# Redesigning a nanobody against a DUF357 protein

The target was a DUF357 domain-containing protein from a Candidatus Aenigmatarchaeota archaeon.

Target sequence: MTEDLQTIAEREVARVDSIVERMSVIDQDRAASLRGVLMSYYQDCKGFFQAGKYLQCIEAAFICWAYVDAGLHLKVFSVPEDMQDIFTV

Starting nanobody, numbered sequentially along the chain: QVQLQESGGGLVQAGGSLRLSCAASGSSFSGLTMGWYRQAPGKEREFVAGIVGRIFTFYADSVKGRFTISRDNDTVYLQMNSLKPEDTAVYYCAAFRLISGGGSDDKEYWGQGTQVTVSS

The two are predicted to dock like this:
């Protein structure tokens, strides 16, 4: 069974929603700029989904993932242990 | 000034193959999200295939298994196999540059389109 692009985008939005909800900021001062960009792309991701621009939505979701992954490596973000398998840490 | 240019369209019998190319002029599109869309007469433009980065590919259900999107730096390709009359459309290449906080009106670049006609 193949998935259409909207269904894929919806799944990626739900995944980023879960990441943003469950992540924590370890060091507010060091994380500030990174968190700002993360949240801006997160807003863009939702906006693209609402506008039916599903390919751009998926890209924005991947960018969000990459910023969280970077923050984990820099030890300015953390995620629960059960989420670590989806990151490169 | 950036322009996308499609090539490779034409007339083909059902069951045949075509390869579309989309090249940028005036600027590099390496790494941008790119996609193929099509519009048949009387229908809305629809998504066909997309590529995010170098390896993440996505396809409309109607073309999965028959079409393959790929890229080589600033050129994106669409290999179309097992063509059907319902694939007849003008095919558009698009590139998207996302700017943080730019919203849904970030930079979109579209080609002028190439006609693909699949006869019975």
């Amino acid at each position: 069974m193949t998935e259409d692009l909207q269904t894929i985008a919806e799944r990626e939005v739900a995944r980023v929603d879960s990441i943003v909800e469950r992540m924590s900021v370890i060091d507010q001062d060091r994380a500030a700029s990174l968190r700002g960009v993360l949240m801006s792309y997160y807003q863009d991701c939702k906006g693209f989904f609402q506008a039916g621009k599903y390919l751009q939505c998926i890209e924005a979701a991947f960018i969000c993932w990459a910023y969280v992954d970077a923050g984990l490596h820099l030890k300015v973000f953390s995620v629960p242990e059960d989420m670590q398998d989806i990151f490169t840490v | 000034q950036v322009q996308l240019q499609e090539s490779g369209g034409g007339l083909v019998q059902a069951g045949g193959s075509l390869r579309l190319s989309c090249a940028a002029s005036g600027s590099s599109f390496s790494g941008l999200t790119m996609g193929w869309y099509r519009q048949a007469p009387g229908k809305e433009r629809e998504f066909v295939a997309g590529i995010v980065g170098r390896i993440f590919t996505f396809y409309a259900d109607s073309v999965k298994g028959r079409f393959t999107i790929s890229r080589d730096n600033d050129t994106v390709y669409l290999q179309m196999n097992s063509l059907k009359p319902e694939d007849t459309a003008v095919y558009y290449c698009a590139a998207f540059r996302l700017i943080s906080g730019g919203g849904s009106d970030d930079k979109e670049y579209w080609g002028q389109g190439t006609q693909v006609t699949v006869s019975s």

Every structure and outcome here was computed, and none comes from a binding measurement.

## Mutant 1

Arginine in place of the binder's Gly102 was predicted to spare affinity. This CDR3 glycine had only grazed target Asp44, and arginine found no steady partner despite that nearby negative charge. Binder Ser100 gained a hydrogen bond to the backbone of target Tyr41, while Gly101 lost its bond to target Asp44. The starting design remained the template, the best design so far and the basis for further substitutions.

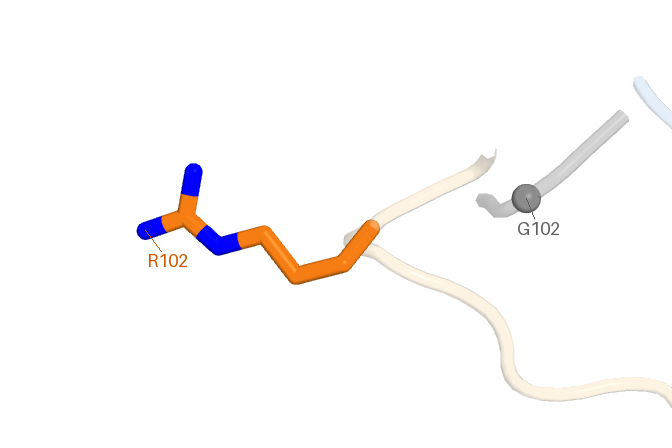
Arginine in place of Gly102, with the old binder laid onto the new pose and no target residue close enough to draw; close-ups show old side chains gray, new ones orange and target residues blue. Each close-up shows one of several predicted models, with close polar atoms joined by dashes; a bond that most other predictions lack is treated as absent in the text.

## Mutant 2

With arginine in place of Thr33, tyrosine in place of Leu98 and arginine in place of Ser104, predicted binding fell sharply, and the binder could not be placed reliably. Thr33, in CDR1, had rested against target Leu55 and hydrogen-bonded to Glu59. Leu98, in CDR3, had nestled among target Phe48, Gln56, Glu59 and Ala60, whereas Ser104 had no steady partner. Larger side chains may have crowded either contact site.

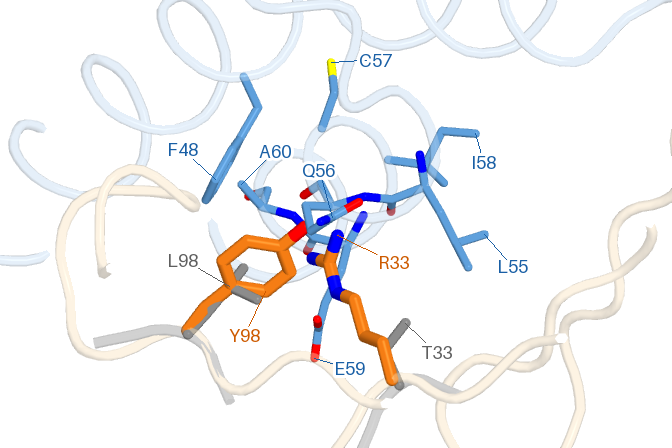
Tyrosine in place of Leu98 and arginine in place of Thr33, laid onto the earlier pose near target Phe48, Leu55, Gln56 and Glu59.

## Mutant 3

Glutamine in place of Thr33, methionine in place of Gly103 and asparagine in place of Asp106 signalled a large loss of predicted affinity. No trustworthy complex emerged. Glutamine can hydrogen-bond, but may have been too long for threonine's spot beside target Leu55 and Glu59. The other substitutions, both near target Asp44, could also have contributed.

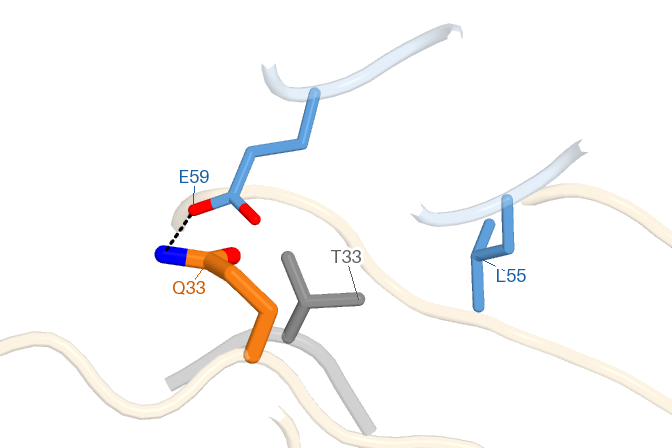
Glutamine in place of Thr33, with target Leu55 and Glu59.

## Mutant 4

Proline in place of Glu108 seemed to leave predicted affinity far lower, with the binding mode uncertain. The glutamate had formed a salt bridge from CDR3 to target Lys53. Proline both removes that charge and constrains the backbone, so either lost attraction or a distorted loop could have been responsible.

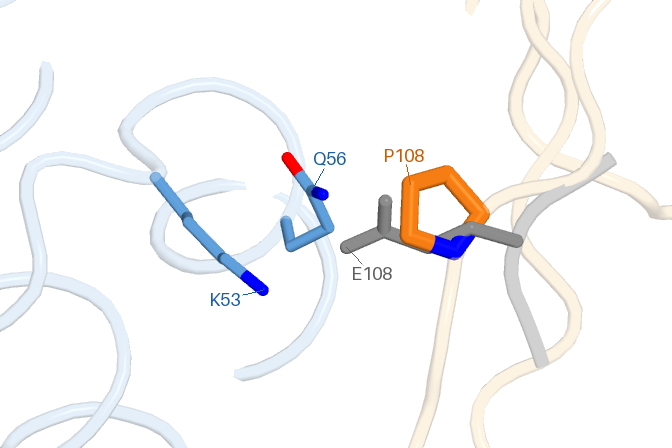
Proline in place of Glu108, laid onto the earlier pose near target Lys53 and Gln56.

## Mutant 5

With aspartate in place of Thr33, threonine in place of Phe58 and phenylalanine in place of Asp106, the binder fell far short of the template in prediction and had no dependable placement. Phe58, in CDR2, had covered a hydrophobic patch of target Leu5, Ile8, Leu55, Ile58 and Phe62, probably too broad for threonine. Asp33 also risked repelling target Glu59. Neither effect could be separated from the change at 106, beside target Phe48.

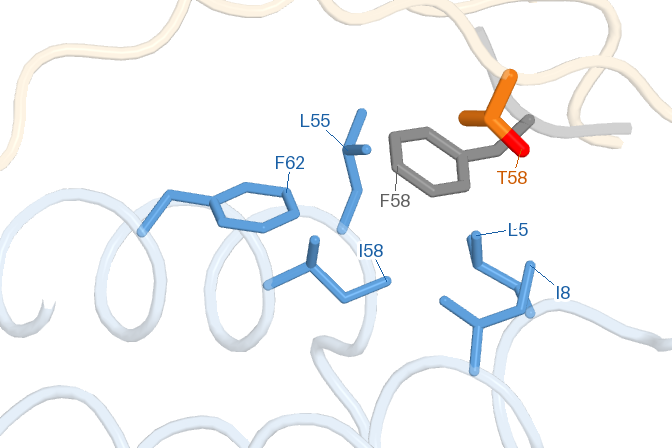
Threonine in place of Phe58, with target Leu5, Ile8, Leu55, Ile58 and Phe62.

## Mutant 6

Serine in place of Asp106 boosted predicted affinity. The aspartate had leaned on target Phe48 but held its negative charge close to target Asp44. Serine kept the Phe48 contact without the charge. The backbones of binder Gly102 and Gly103 now hydrogen-bonded to Asp44, and Ser104 settled against target Gly47, although binder Phe58 lost touch with target Leu55. Relieving the repulsion plausibly let the loop draw closer. This mutant became the template.

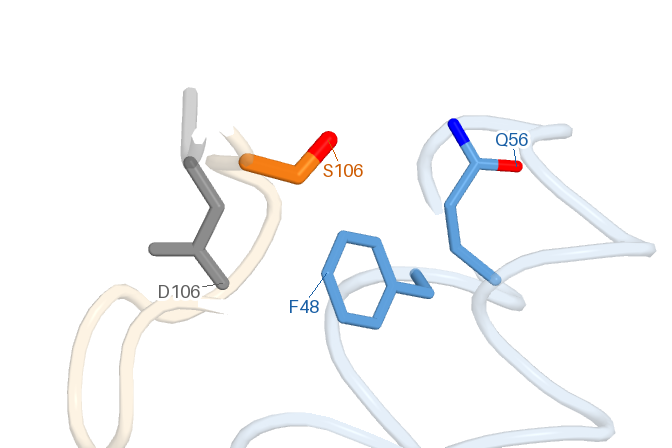
Serine in place of Asp106, with target Phe48 and Gln56.

## Mutant 7

Given phenylalanine in place of Leu98, leucine in place of Ser104 and threonine in place of Glu108, computed binding went down steeply. The complex could not be modelled with confidence. A ring may have overfilled leucine's niche by target Phe48, and Ser104 had lain close against target Gly47. Threonine also gave up the charge that paired with target Lys53.

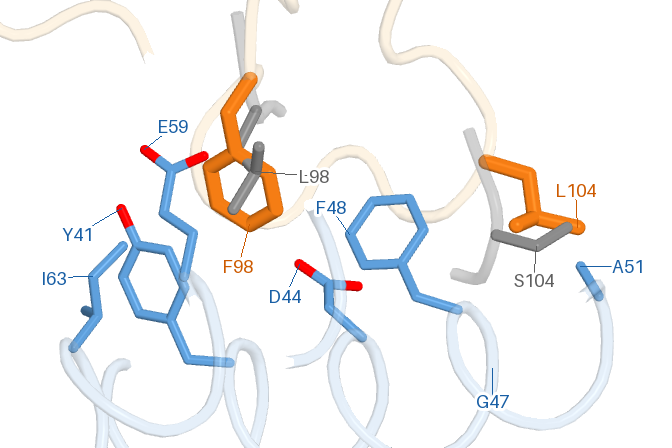
Phenylalanine in place of Leu98 and leucine in place of Ser104, with target residues including Gly47, Phe48 and Glu59.

## Mutant 8

Asparagine in place of Ser100, glycine in place of Ser104 and serine in place of Asp105 pointed to a gain in predicted affinity. Asn100 kept serine's hydrogen bond to target Ser40 and its contact with Tyr41, and also bonded to Asp44. Gly104 only brushed the target, and position 105 still just skimmed target Phe48. The added bond, a more flexible loop or the removed negative charge might have helped. All three substitutions entered the template.

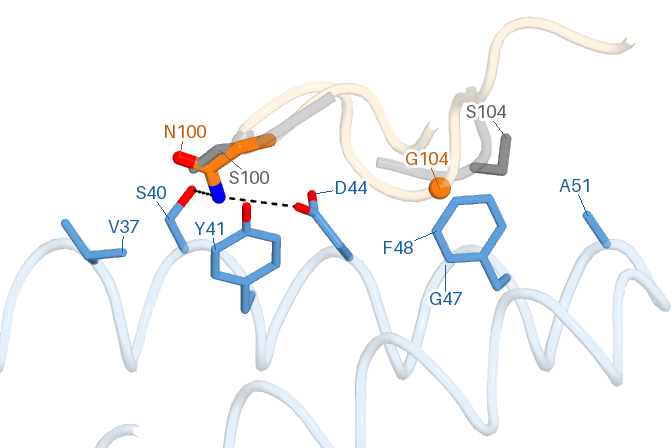
Asparagine in place of Ser100 and glycine in place of Ser104, with target residues including Ser40, Tyr41, Asp44 and Gly47.

## Mutant 9

Aspartate in place of Gly35, leucine in place of Gly101 and threonine in place of Glu108 appeared to leave modelled affinity much lower, without a reliable binding arrangement. Asp35 introduced a charge where glycine had grazed hydrophobic target Leu55. Leu101 added bulk where the backbone had bonded to target Ser40 and Asp44, and Thr108 could not form the salt bridge to target Lys53. Any of these might have mattered.

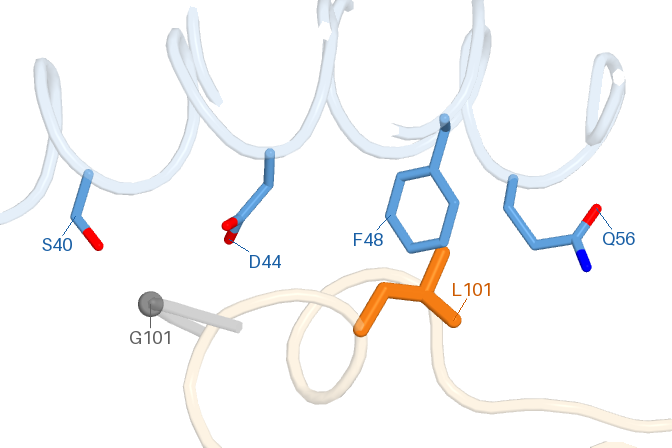
Leucine in place of Gly101, laid onto the earlier pose near target Ser40, Asp44, Phe48 and Gln56.

## Mutant 10

With proline in place of Asn100, the binder roughly matched the template's predicted binding. Proline still lay against target Tyr41 but lost the hydrogen bonds to Ser40 and Asp44, and binder Asp61 lost one to the backbone of target Glu3. Asparagine's bonds therefore looked dispensable, weakening them as an explanation for mutant 8. The template kept Asn100.

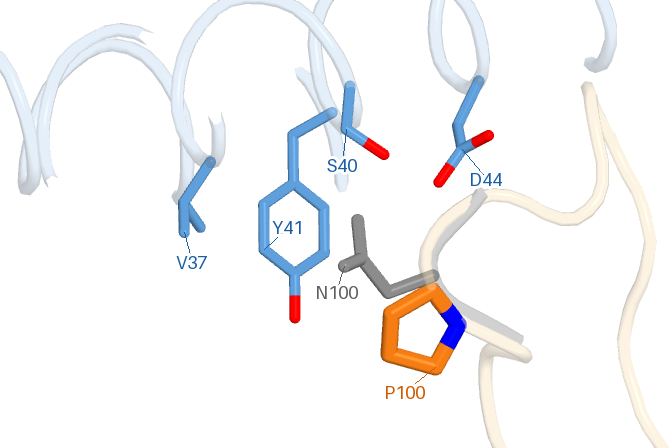
Proline in place of Asn100, with target Val37, Ser40, Tyr41 and Asp44.

## Mutant 11

Glutamine in place of Gly103 had little effect on predicted affinity and was not adopted. The backbone bond to target Asp44 survived. Binder residues 102 and 104 gained backbone bonds to target Ser40 and Asp44 respectively, while Gly101 lost its bonds to both and Asn100 lost its bond to Asp44. The loop apparently traded one network for a comparable one.

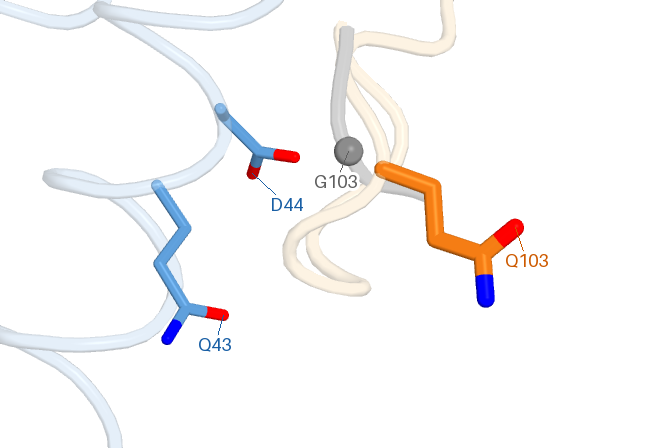
Glutamine in place of Gly103, with target Gln43 and Asp44.

## Mutant 12

With isoleucine in place of Val52, isoleucine in place of Leu98 and glutamine in place of Gly102, predicted binding went up. In CDR2, the larger Ile52 retained target Leu55, Glu59 and Phe62 and also reached Ile58. Ile98 kept target Phe48, Glu59 and Ala60 but let go of Gln56. Gln102 preserved the backbone bond to target Asp44, and binder Asp61 lost contact with target Glu3. Fuller hydrophobic packing was a plausible cause, though no substitution was tested alone. This became the template.

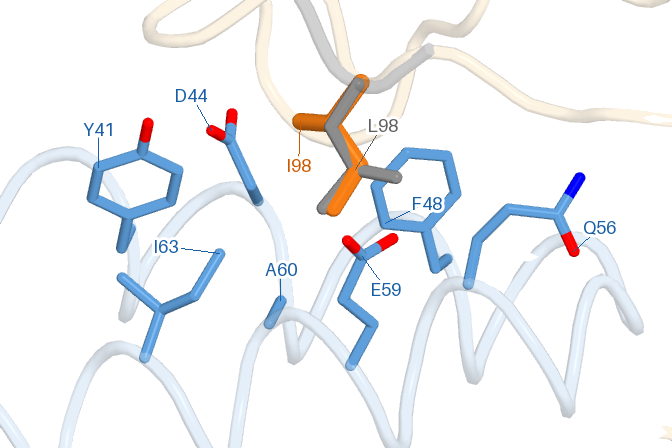
Isoleucine in place of Leu98, with target residues including Phe48, Gln56, Glu59 and Ala60.

## Mutant 13

Glycine in place of Phe96, serine in place of Gly101 and glutamate in place of Gly103 flagged a large predicted loss of affinity, leaving the binder's placement unresolved. Glycine removed the CDR3 ring that had pressed against target Leu55 and Gln56. Both replaced glycines had bonded to target Asp44 through their backbones, and Glu103 may have brought repulsion to that spot.

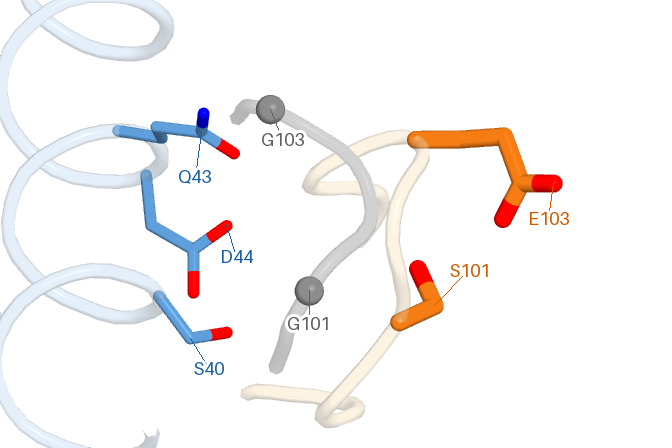
Serine in place of Gly101 and glutamate in place of Gly103, laid onto the earlier pose near target Ser40, Gln43 and Asp44.

## Mutant 14

Aspartate in place of Ser105 seemed to leave predicted affinity about where it was. Both residues made only glancing contact with target Phe48. Negative charge was apparently tolerated here, suggesting that its removal had contributed little to mutant 8. Ser105 stayed in the template.

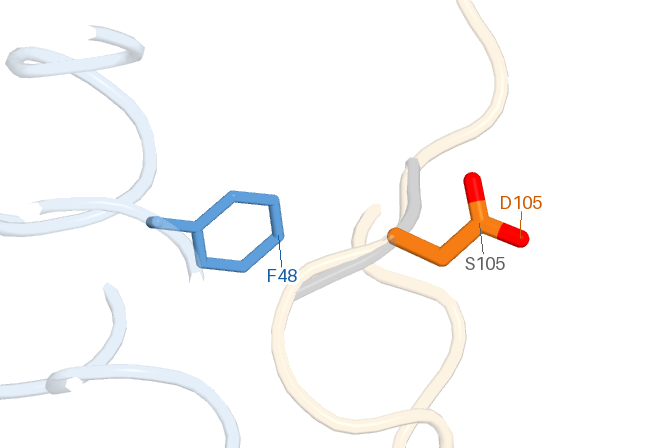
Aspartate in place of Ser105, with target Phe48.

## Mutant 15

With leucine in place of Ile98, proline in place of Asn100 and aspartate in place of Ser106, the binder was predicted to underperform the template. Leu98 regained target Gln56, while Pro100 again dropped the bonds to target Ser40 and Asp44. Asp106 kept serine's contacts with target Phe48 and Gln56 and even added a salt bridge to Lys53, so the contacts did not readily explain the decline. Proline alone had been neutral and serine at 106 beneficial, making Asp106 a suspect, though Leu98 could have contributed.

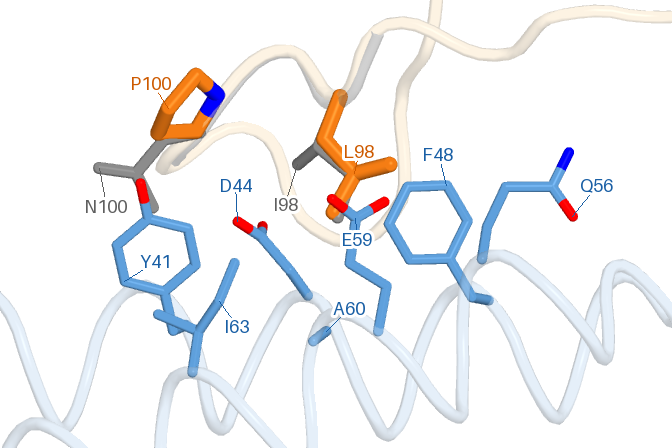
Leucine in place of Ile98 and proline in place of Asn100, with target residues including Tyr41, Asp44, Phe48 and Gln56.

## Mutant 16

Valine in place of Phe96, serine in place of Ile98 and asparagine in place of Gly101 severely compromised predicted affinity. Val96 still touched target Leu55 and Gln56. Ser98 kept target Phe48 and hydrogen-bonded to Glu59, but no longer packed against Glu59 or Ala60. Asn101 bonded to target Ser40 but not Asp44. Elsewhere, binder Ile52 lost target Leu55 and binder Phe58 lost target Phe62. New contacts, including binder Glu108 with target Gln56, apparently could not offset the thinner hydrophobic packing.

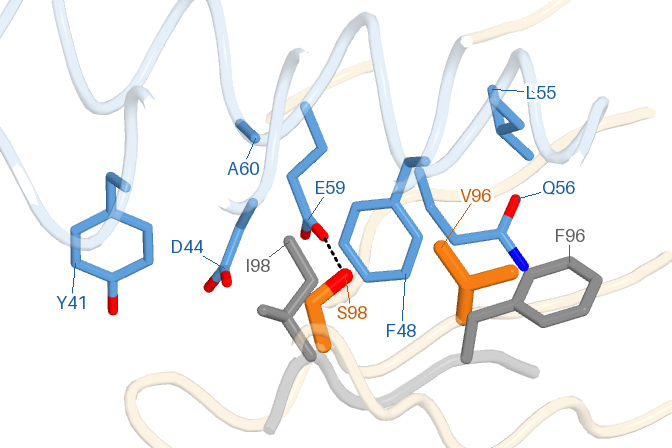
Serine in place of Ile98 and valine in place of Phe96, with target residues including Phe48, Leu55, Gln56 and Glu59.

## Mutant 17

With isoleucine in place of Ser30, computed binding stayed put, as did the template. Neither side chain at this CDR1 position engaged the target steadily, so the added hydrophobic surface presumably had nothing to cover.

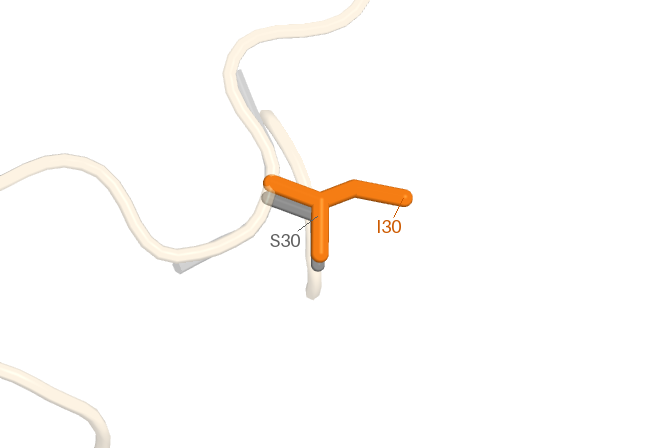
Isoleucine in place of Ser30, with no target residue close enough to draw.

## Mutant 18

Tryptophan in place of Gly103 signalled a loss of predicted affinity. It kept the backbone bond to target Asp44 and added contacts with Gln43 and Gly47, so the contacts alone did not account for the result. Since glutamine had been tolerated here, the bulky ring may have suited this fairly polar surface poorly.

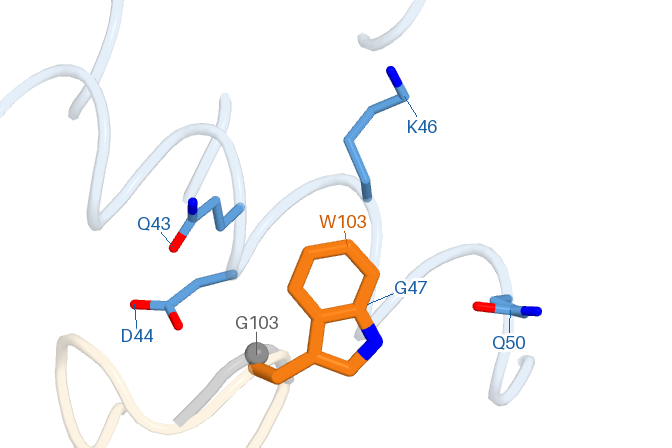
Tryptophan in place of Gly103, with target Gln43, Asp44, Lys46, Gly47 and Gln50.

## What the target wants

Mutant 12 was the best design overall, with a confidently modelled interface and far better predicted binding than the start. It carried Ile52, Ile98, Asn100, Gln102, Gly104, Ser105 and Ser106.

Final sequence: QVQLQESGGGLVQAGGSLRLSCAASGSSFSGLTMGWYRQAPGKEREFVAGIIGRIFTFYADSVKGRFTISRDNDTVYLQMNSLKPEDTAVYYCAAFRIINGQGGSSKEYWGQGTQVTVSS

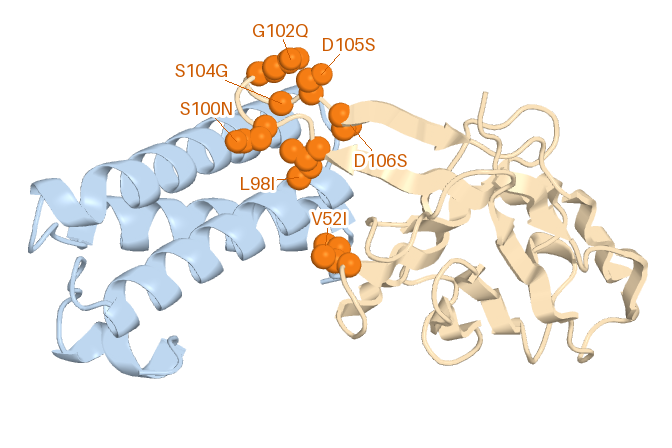
The final complex, with the target pale blue, the binder pale orange and side chains that differ from the start as orange spheres.

The predictions favored hydrophobic cover for target Leu5, Ile8, Leu55, Ile58 and Phe62, supplied by binder Phe47, Ile52, Phe56, Phe58 and Phe96, plus a medium-sized aliphatic residue at 98 against target Phe48 and Ala60. Around this core, they favored keeping binder Thr33 by target Glu59 and binder Glu108 by target Lys53, while binder Asp61 bonded to target Thr2. Target Ser40 and Asp44 were met largely by the backbone of binder residues 101 to 103, and small, uncharged serine at 106 gave the clearest single gain.

They disfavored aspartate at binder position 106, proline at 108 and tryptophan at 103. Replacing Thr33 or Gly101, shrinking Phe58 or Phe96, and putting an aromatic or serine at 98 also looked risky, though only combinations tested these. Extra contacts alone did not guarantee better predicted binding.